Substitutions in a nanobody designed against V/A-type H+-transporting ATPase subunit F

The target is V/A-type H+-transporting ATPase subunit F from Lactobacillales.

Target sequence: MKQYVLTENLDTLTGMRLAGVDGTLITEDVDFSDVFAKVIEQSEIGLVLISPKLIEKNQDLINEVRFNRSTPLITSALGPDEWQKQDDTLSATIQQAIGIQL

Starting nanobody, numbered sequentially along the chain: QVQLVESGGGLVQAGGSLRLSCAASGRTDSINAMAWFRQAPGKEREFVAAVFRGGSTYYADSVKGRFTISRDNAKNTVFLQMNSLKPEDTAVYYCAADGLIRYRGVYTLKTYWGQGTQVTVSS

All structures and binding outcomes described here are computed predictions, not measurements.

The N32Q variant's predicted affinity for the target decreases sharply. In the starting design, N32 of CDR1 rests against target L10 and hydrogen bonds to target D11 and T14. Glutamine keeps the amide but carries it one methylene further out, which may spoil that geometry in this pose. The variant cannot be placed reliably on the target, and the starting sequence remains the working design.

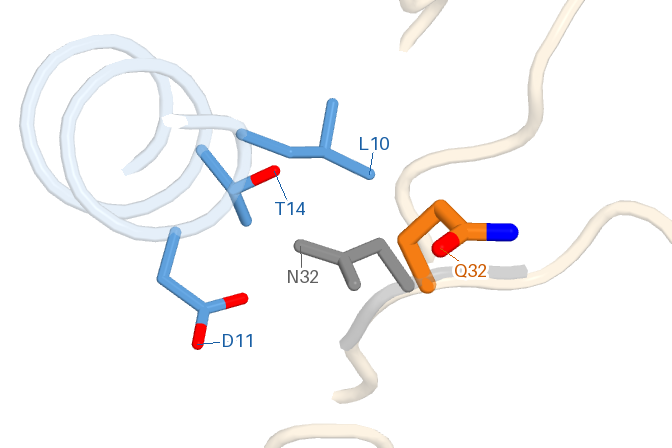
N32Q overlaid on the earlier pose, with the old side chain in gray, the new one in orange and target L10, D11 and T14 in blue. Here and below, any dashes link polar atoms that lie close in one sampled model; the discussion ignores those that don't recur across predictions.

Introduced into CDR3 of the binder, Y107L gives an improved predicted affinity. Neither the tyrosine nor the leucine makes a persistent contact with the target, so the contacts do not explain the gain. An effect on the shape of the loop is possible. Y107L is carried into the working design.

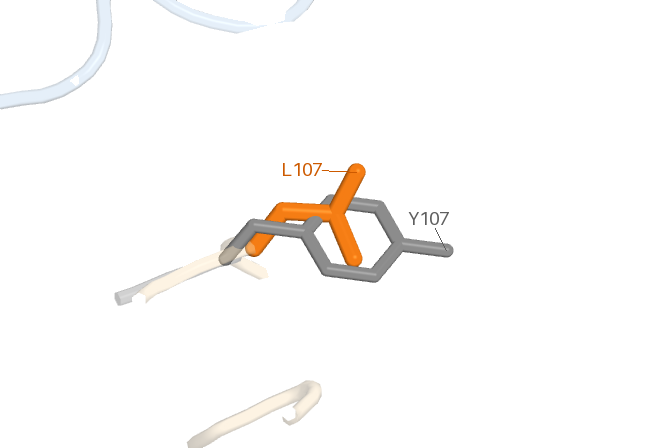
Y107L, with no target residue close enough to be drawn.

Here A35V, Y59F and L100F are examined together. Predicted binding is greatly diminished, and no dependable complex emerges. In the working design, A35 of CDR1 grazes target L18, Y59 of CDR2 has no lasting target contact, and L100 of CDR3 lies against target L10. Added bulk at position 35 or 100 could crowd the target helix, but the effects cannot be separated. None is retained.

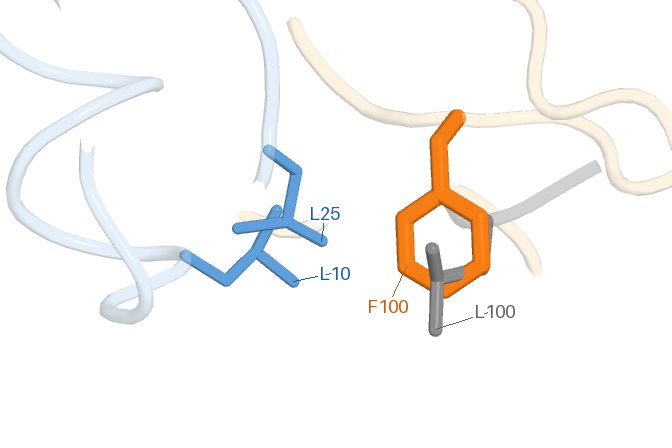
L100F with target L10 and L25.

Were the binder to take on A50L, T57G and L109R, the predicted result would be a large loss of binding. In CDR2, A50 and T57 only brush target L18 and Q84, respectively. L109 of CDR3 is more deeply engaged, lying against target L10, L13, T14 and R17 while a backbone hydrogen bond links it to R17. An arginine here would bring positive charge close to R17, one plausible cause among the three changes. The binding mode becomes uncertain, and the working design stands.

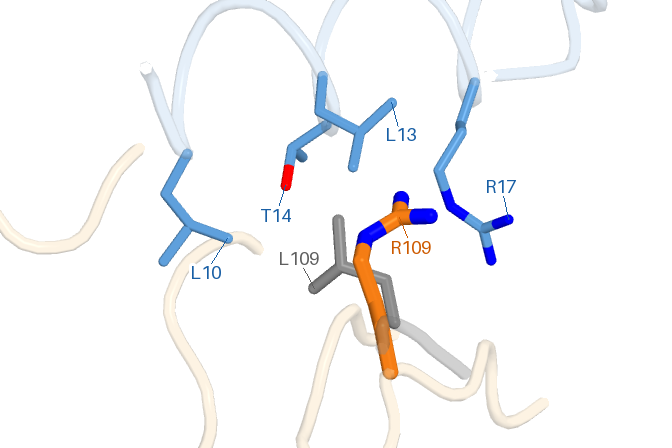
L109R overlaid on the earlier pose, with target L10, L13, T14 and R17.

Under N32E, Y59F and R102L, modelled binding is much worse, with no credible pose. Neither Y59 nor R102 of CDR3 engages the target consistently, whereas N32 hydrogen bonds to target D11 and T14. Glutamate would remove the amide donor and place a negative charge beside D11. This makes N32E the natural suspect, although it is not isolated, and all three are discarded.

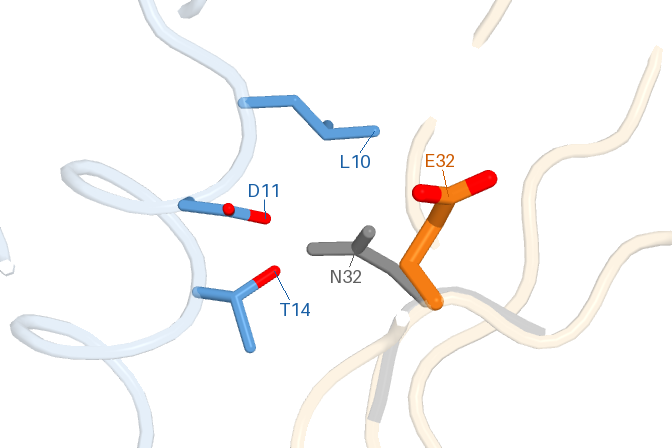
N32E overlaid on the earlier pose, with target L10, D11 and T14.

The S56N, Y59W and T111I variant's predicted affinity falls steeply. S56 of CDR2 hydrogen bonds to target Q84, and T111 of CDR3 to target R17, while Y59 makes no stable contact. Isoleucine has no hydroxyl to offer R17, and asparagine changes the reach of the polar group at position 56. Either might contribute, but the model yields no trustworthy arrangement to inspect. The set is dropped.

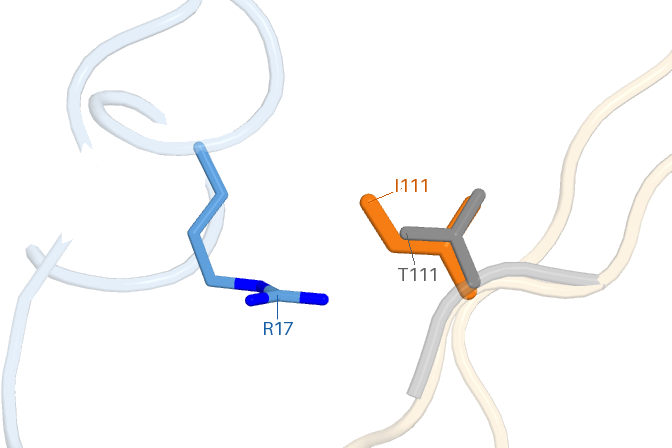
T111I overlaid on the earlier pose, with target R17.

Introduced together, F52L, Y58G and D98S give a severely compromised predicted affinity. In CDR2, F52 covers target D11, T14 and L18, and Y58 leans on target W83 and Q84. D98 of CDR3 touches target T14 and forms a salt bridge with R17. Stripping away both aromatic rings and the charge probably removes too much of the interface at once. The variant has no well-defined pose and is rejected.

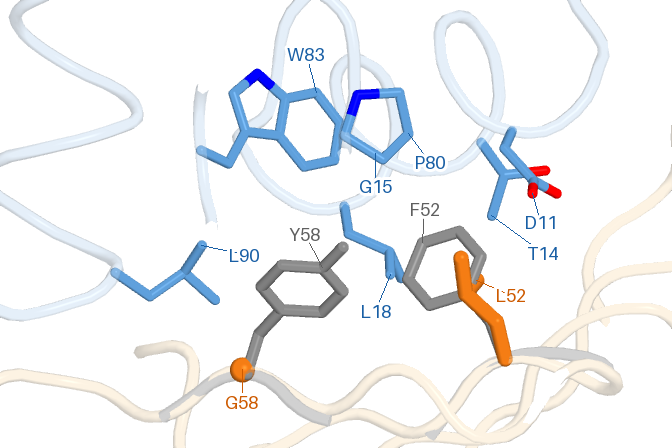
F52L and Y58G overlaid on the earlier pose, with target residues including T14, L18, W83 and L90.

Here N32H, F52W and L109Y are examined. Computed binding is strongly diminished, and the position of the binder is unresolved. All three original residues contact the target helix running from L10 to L18, and each meets T14. Larger, rigid rings may not fit such a closely packed surface, though no single substitution can be blamed. The working design is unchanged.

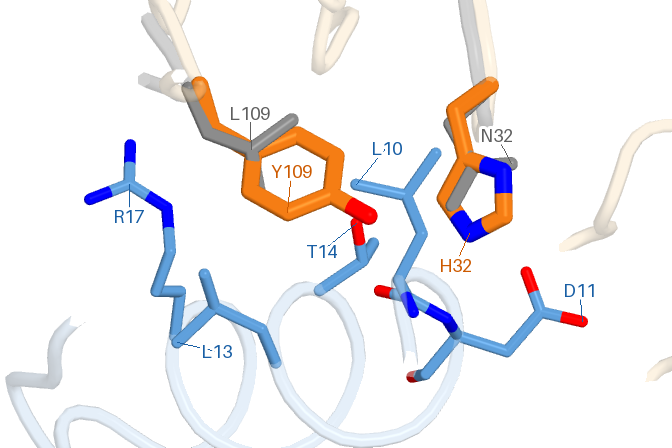
L109Y and N32H overlaid on the earlier pose, with target L10, D11, L13, T14 and R17.

Were the binder to take on N32D alone, a major loss of binding would be expected. Aspartate is nearly the same shape as asparagine, but cannot donate a hydrogen bond and would face the like charge of target D11. The absence of a reliable complex suggests that matching size is not enough at this position. N32 stays.

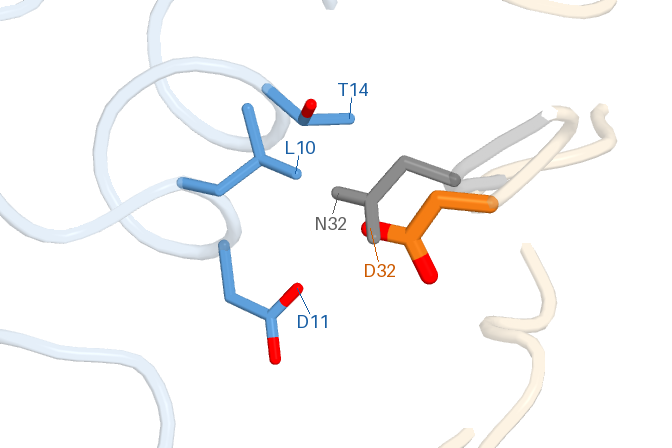
N32D overlaid on the earlier pose, with target L10, D11 and T14.

Under T111Q, predicted binding is worse. The threonine's hydrogen bond to target R17 disappears, and the glutamine makes only glancing contact with target R17 and L18. The longer side chain is still polar, but apparently does not place its amide where the hydroxyl sat. T111 is kept.

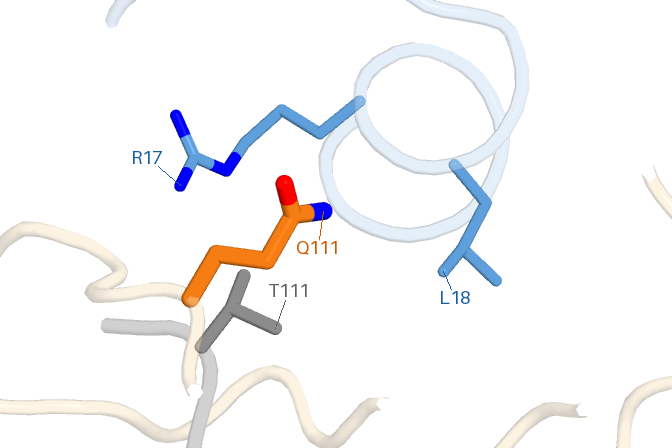
T111Q with target R17 and L18.

The L109Q variant's modelled affinity decreases. Glutamine still lies against target L13 and R17, but the contacts with L10 and T14 and the backbone hydrogen bond to R17 are gone. The pose also shifts: binder N32 gains packing on target T14, while binder F52 leaves target L18 and Y58 leaves target Q84. The amide seems to give up the leucine's packing without earning a hydrogen bond in return, and it is not adopted.

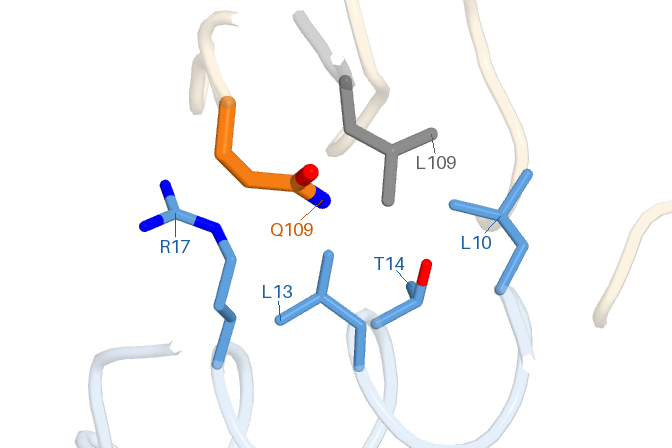
L109Q with target L10, L13, T14 and R17.

Introduced into the binder, T111S gives a predicted affinity that is badly compromised, with no secure placement on the target. Serine retains the hydroxyl that could hydrogen bond to target R17, so the size of the loss is not obvious from the contacts. The branched shape of threonine may hold that hydroxyl, or the base of CDR3, in position. Threonine remains.

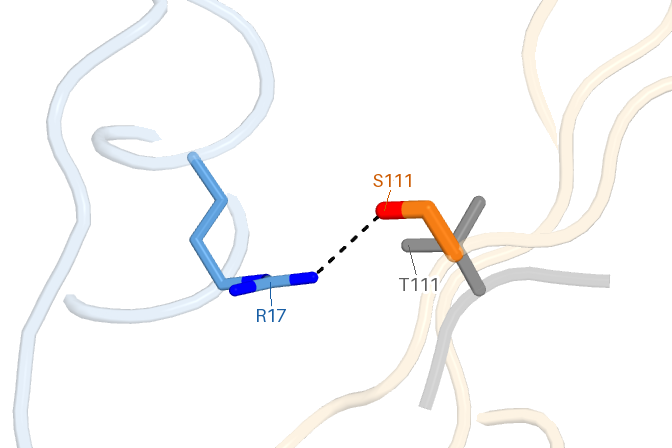
T111S with target R17.

Here R102Y is examined. Predicted binding is diminished by it. Neither residue at this CDR3 position contacts the target steadily, and the only change noted elsewhere is closer packing of binder A35 on target L18. The contacts offer no explanation for the decline, and R102 is retained.

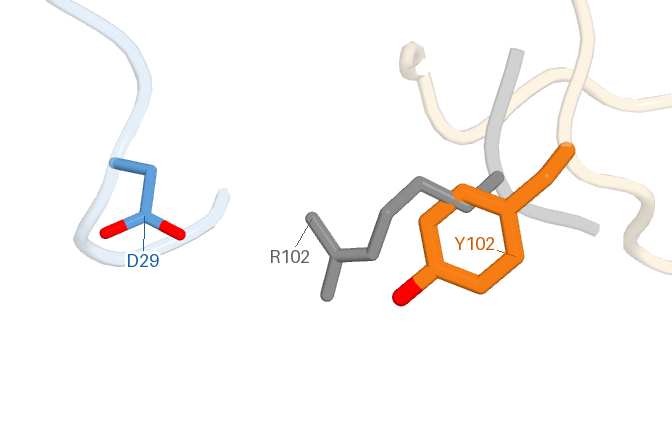
R102Y with target D29.

Were the binder to take on F52L by itself, the computed result would be a severe loss of binding. The phenylalanine spans target D11, T14 and L18, along successive turns of the helix. Leucine is also hydrophobic, but probably lacks the reach and flat face to cover them. No convincing pose is found, showing that this part of the earlier F52L, Y58G and D98S combination is damaging on its own. F52 stays.

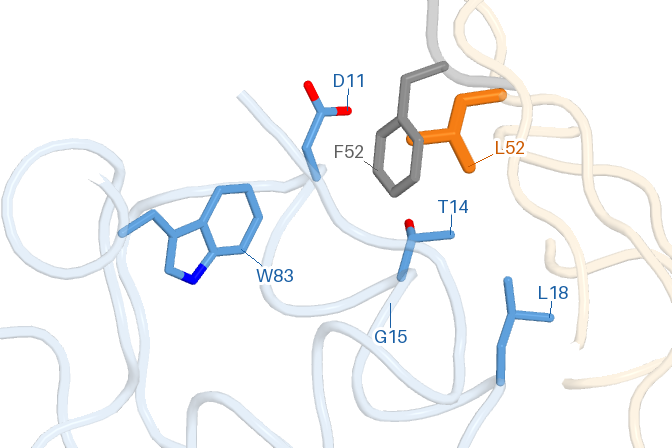
F52L with target D11, T14, G15, L18 and W83.

Under F52W, S56E and L109W, predicted binding is far worse, and the complex is poorly defined. The tryptophans enlarge residues already set against the target helix, while glutamate replaces the small serine that hydrogen bonds to target Q84. Crowding is a reasonable inference, but F52W appears only in combinations and its own effect is unknown. None of these is kept.

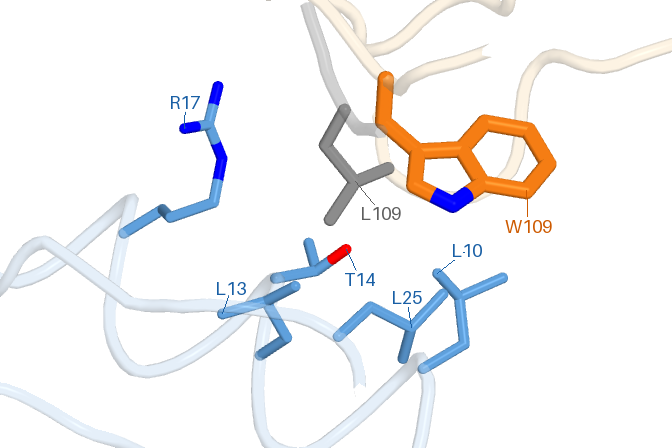
L109W overlaid on the earlier pose, with target L10, L13, T14, R17 and L25.

The D98V variant's predicted affinity increases. The salt bridge to target R17 is given up, and valine instead packs against target T14, R17 and L18. The pose shifts, and binder L109 loses both its contact with target L10 and its backbone hydrogen bond to R17. In exchange, CDR3 reaches a target strand: binder V106 meets T24, and binder L107 lies against L25 and forms a main-chain hydrogen bond with it. A compact nonpolar residue appears to suit the patch beside L18, and the strand pairing may add to the gain. D98V joins Y107L in the working design.

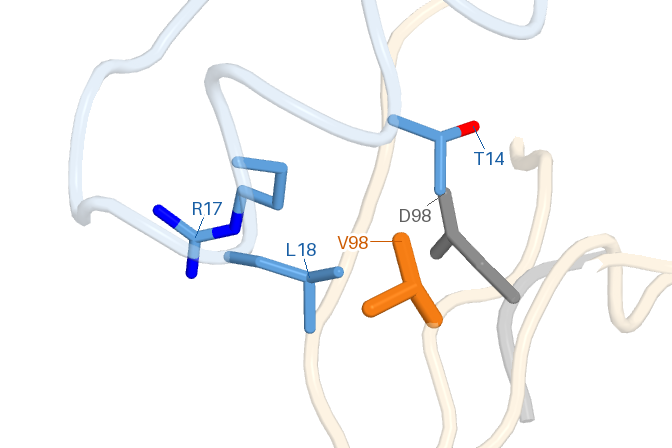
D98V with target T14, R17 and L18.

Introduced into this working design, L109F gives a heavily compromised predicted affinity. The leucine sits against target L13, T14 and R17, whereas the variant does not settle into a reliable pose. A rigid ring may be too bulky here, which is consistent with the combinations containing tyrosine or tryptophan at this position. The substitution is discarded.

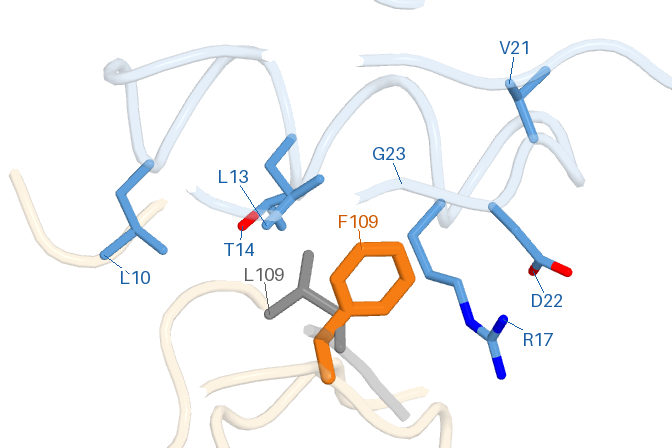
L109F with nearby target residues, including L13, T14, R17 and G23.

Here N32Q, V106L and L109E are examined together. Predicted binding is enhanced. Q32 packs against target L10 and T14, without the hydrogen bonds that asparagine made to D11 and T14. L106 keeps the contact with target T24 and extends to the hydrophobic target residues V30 and V35. E109 preserves the packing on target L13, T14 and R17 and adds hydrogen bonds to the side chain and backbone of T14. Its negative charge may also suit the neighborhood of R17. Elsewhere, binder F52 gains contact with target L90.

No single substitution can be credited. N32Q was strongly unfavorable alone in the starting design, so its acceptance here may depend on the shifted pose or on its partners, with E109 perhaps taking over the bonding to target T14. All three enter the working design.

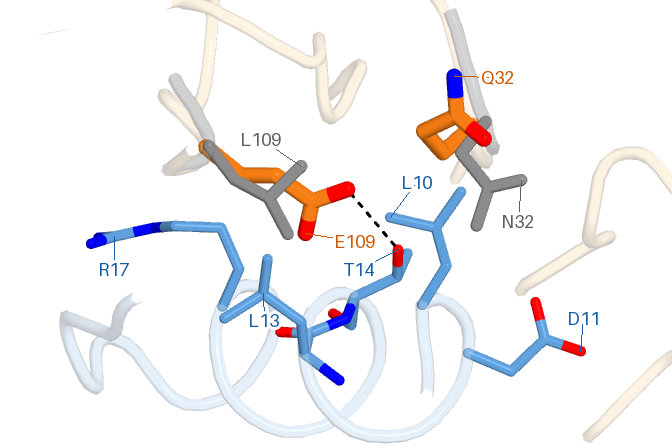
L109E and N32Q with target L10, D11, L13, T14 and R17.

Were the binder to take on Y58W, the predicted result would be a large loss of binding. Tyrosine rests on target W83 and L90, and tryptophan keeps these contacts while adding Q84, S91 and I94. However, binder F47 loses target I94 and binder F52 loses target L90. The larger ring seems to displace its neighbors, so broader contact at one position need not improve the whole interface. Y58 is retained.

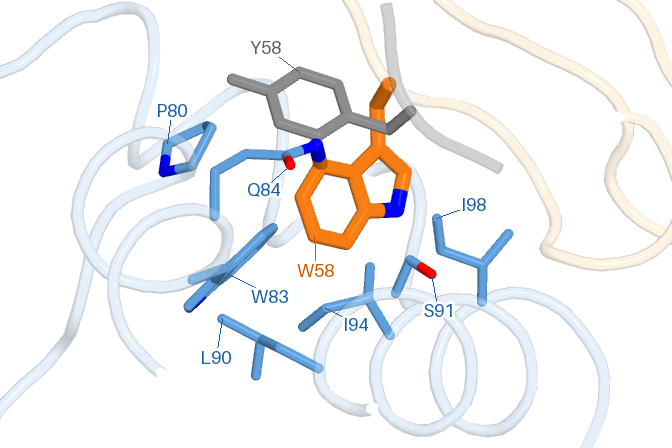
Y58W with target residues including W83, Q84, L90, S91 and I94.

The best design overall carries N32Q, D98V, V106L, Y107L and L109E. It is predicted to bind far better than the starting design, and its interface is modelled with confidence.

Final sequence: QVQLVESGGGLVQAGGSLRLSCAASGRTDSIQAMAWFRQAPGKEREFVAAVFRGGSTYYADSVKGRFTISRDNAKNTVFLQMNSLKPEDTAVYYCAAVGLIRYRGLLTEKTYWGQGTQVTVSS

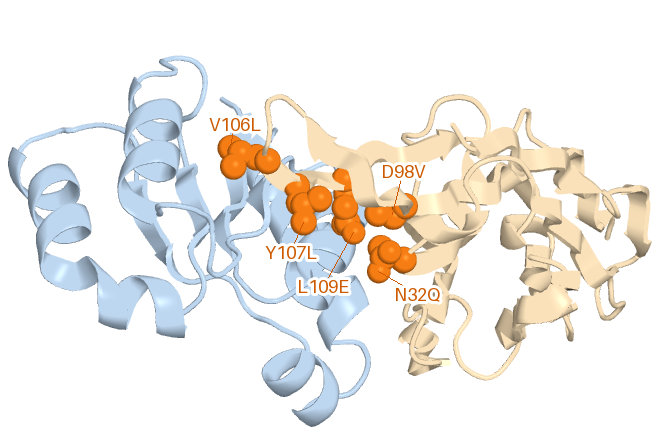
The final complex, with the target in pale blue, the binder in pale orange and the side chains that differ from the start as orange spheres.

The predictions favor a binder that closely covers the target helix from L10 to L18. On the binder, this calls for phenylalanine at 52, bridging that helix to target W83 and L90, a compact hydrophobic valine at 98, and threonine at 111 to hydrogen bond with target R17. Position 109 takes leucine or, in the final combination, a glutamate that bonds to target T14. Position 32 takes an uncharged amide, with glutamine accepted only in that same combination.

Around this core, binder leucines 106 and 107 engage the target strand at T24 and L25, and binder T108 hydrogen bonds to the backbone of target G23. Binder Y58 rests on target W83 and L90. In the framework, F37 meets target L18 and F47 meets target S91 and I94, while K64 forms a salt bridge with target D88, although the like-charged binder D61 lies close to D88 too. The predictions argue against an acid at binder position 32, leucine at 52, tryptophan at 58, tyrosine at 102, aromatic rings or glutamine at 109, and replacement of T111, even by serine.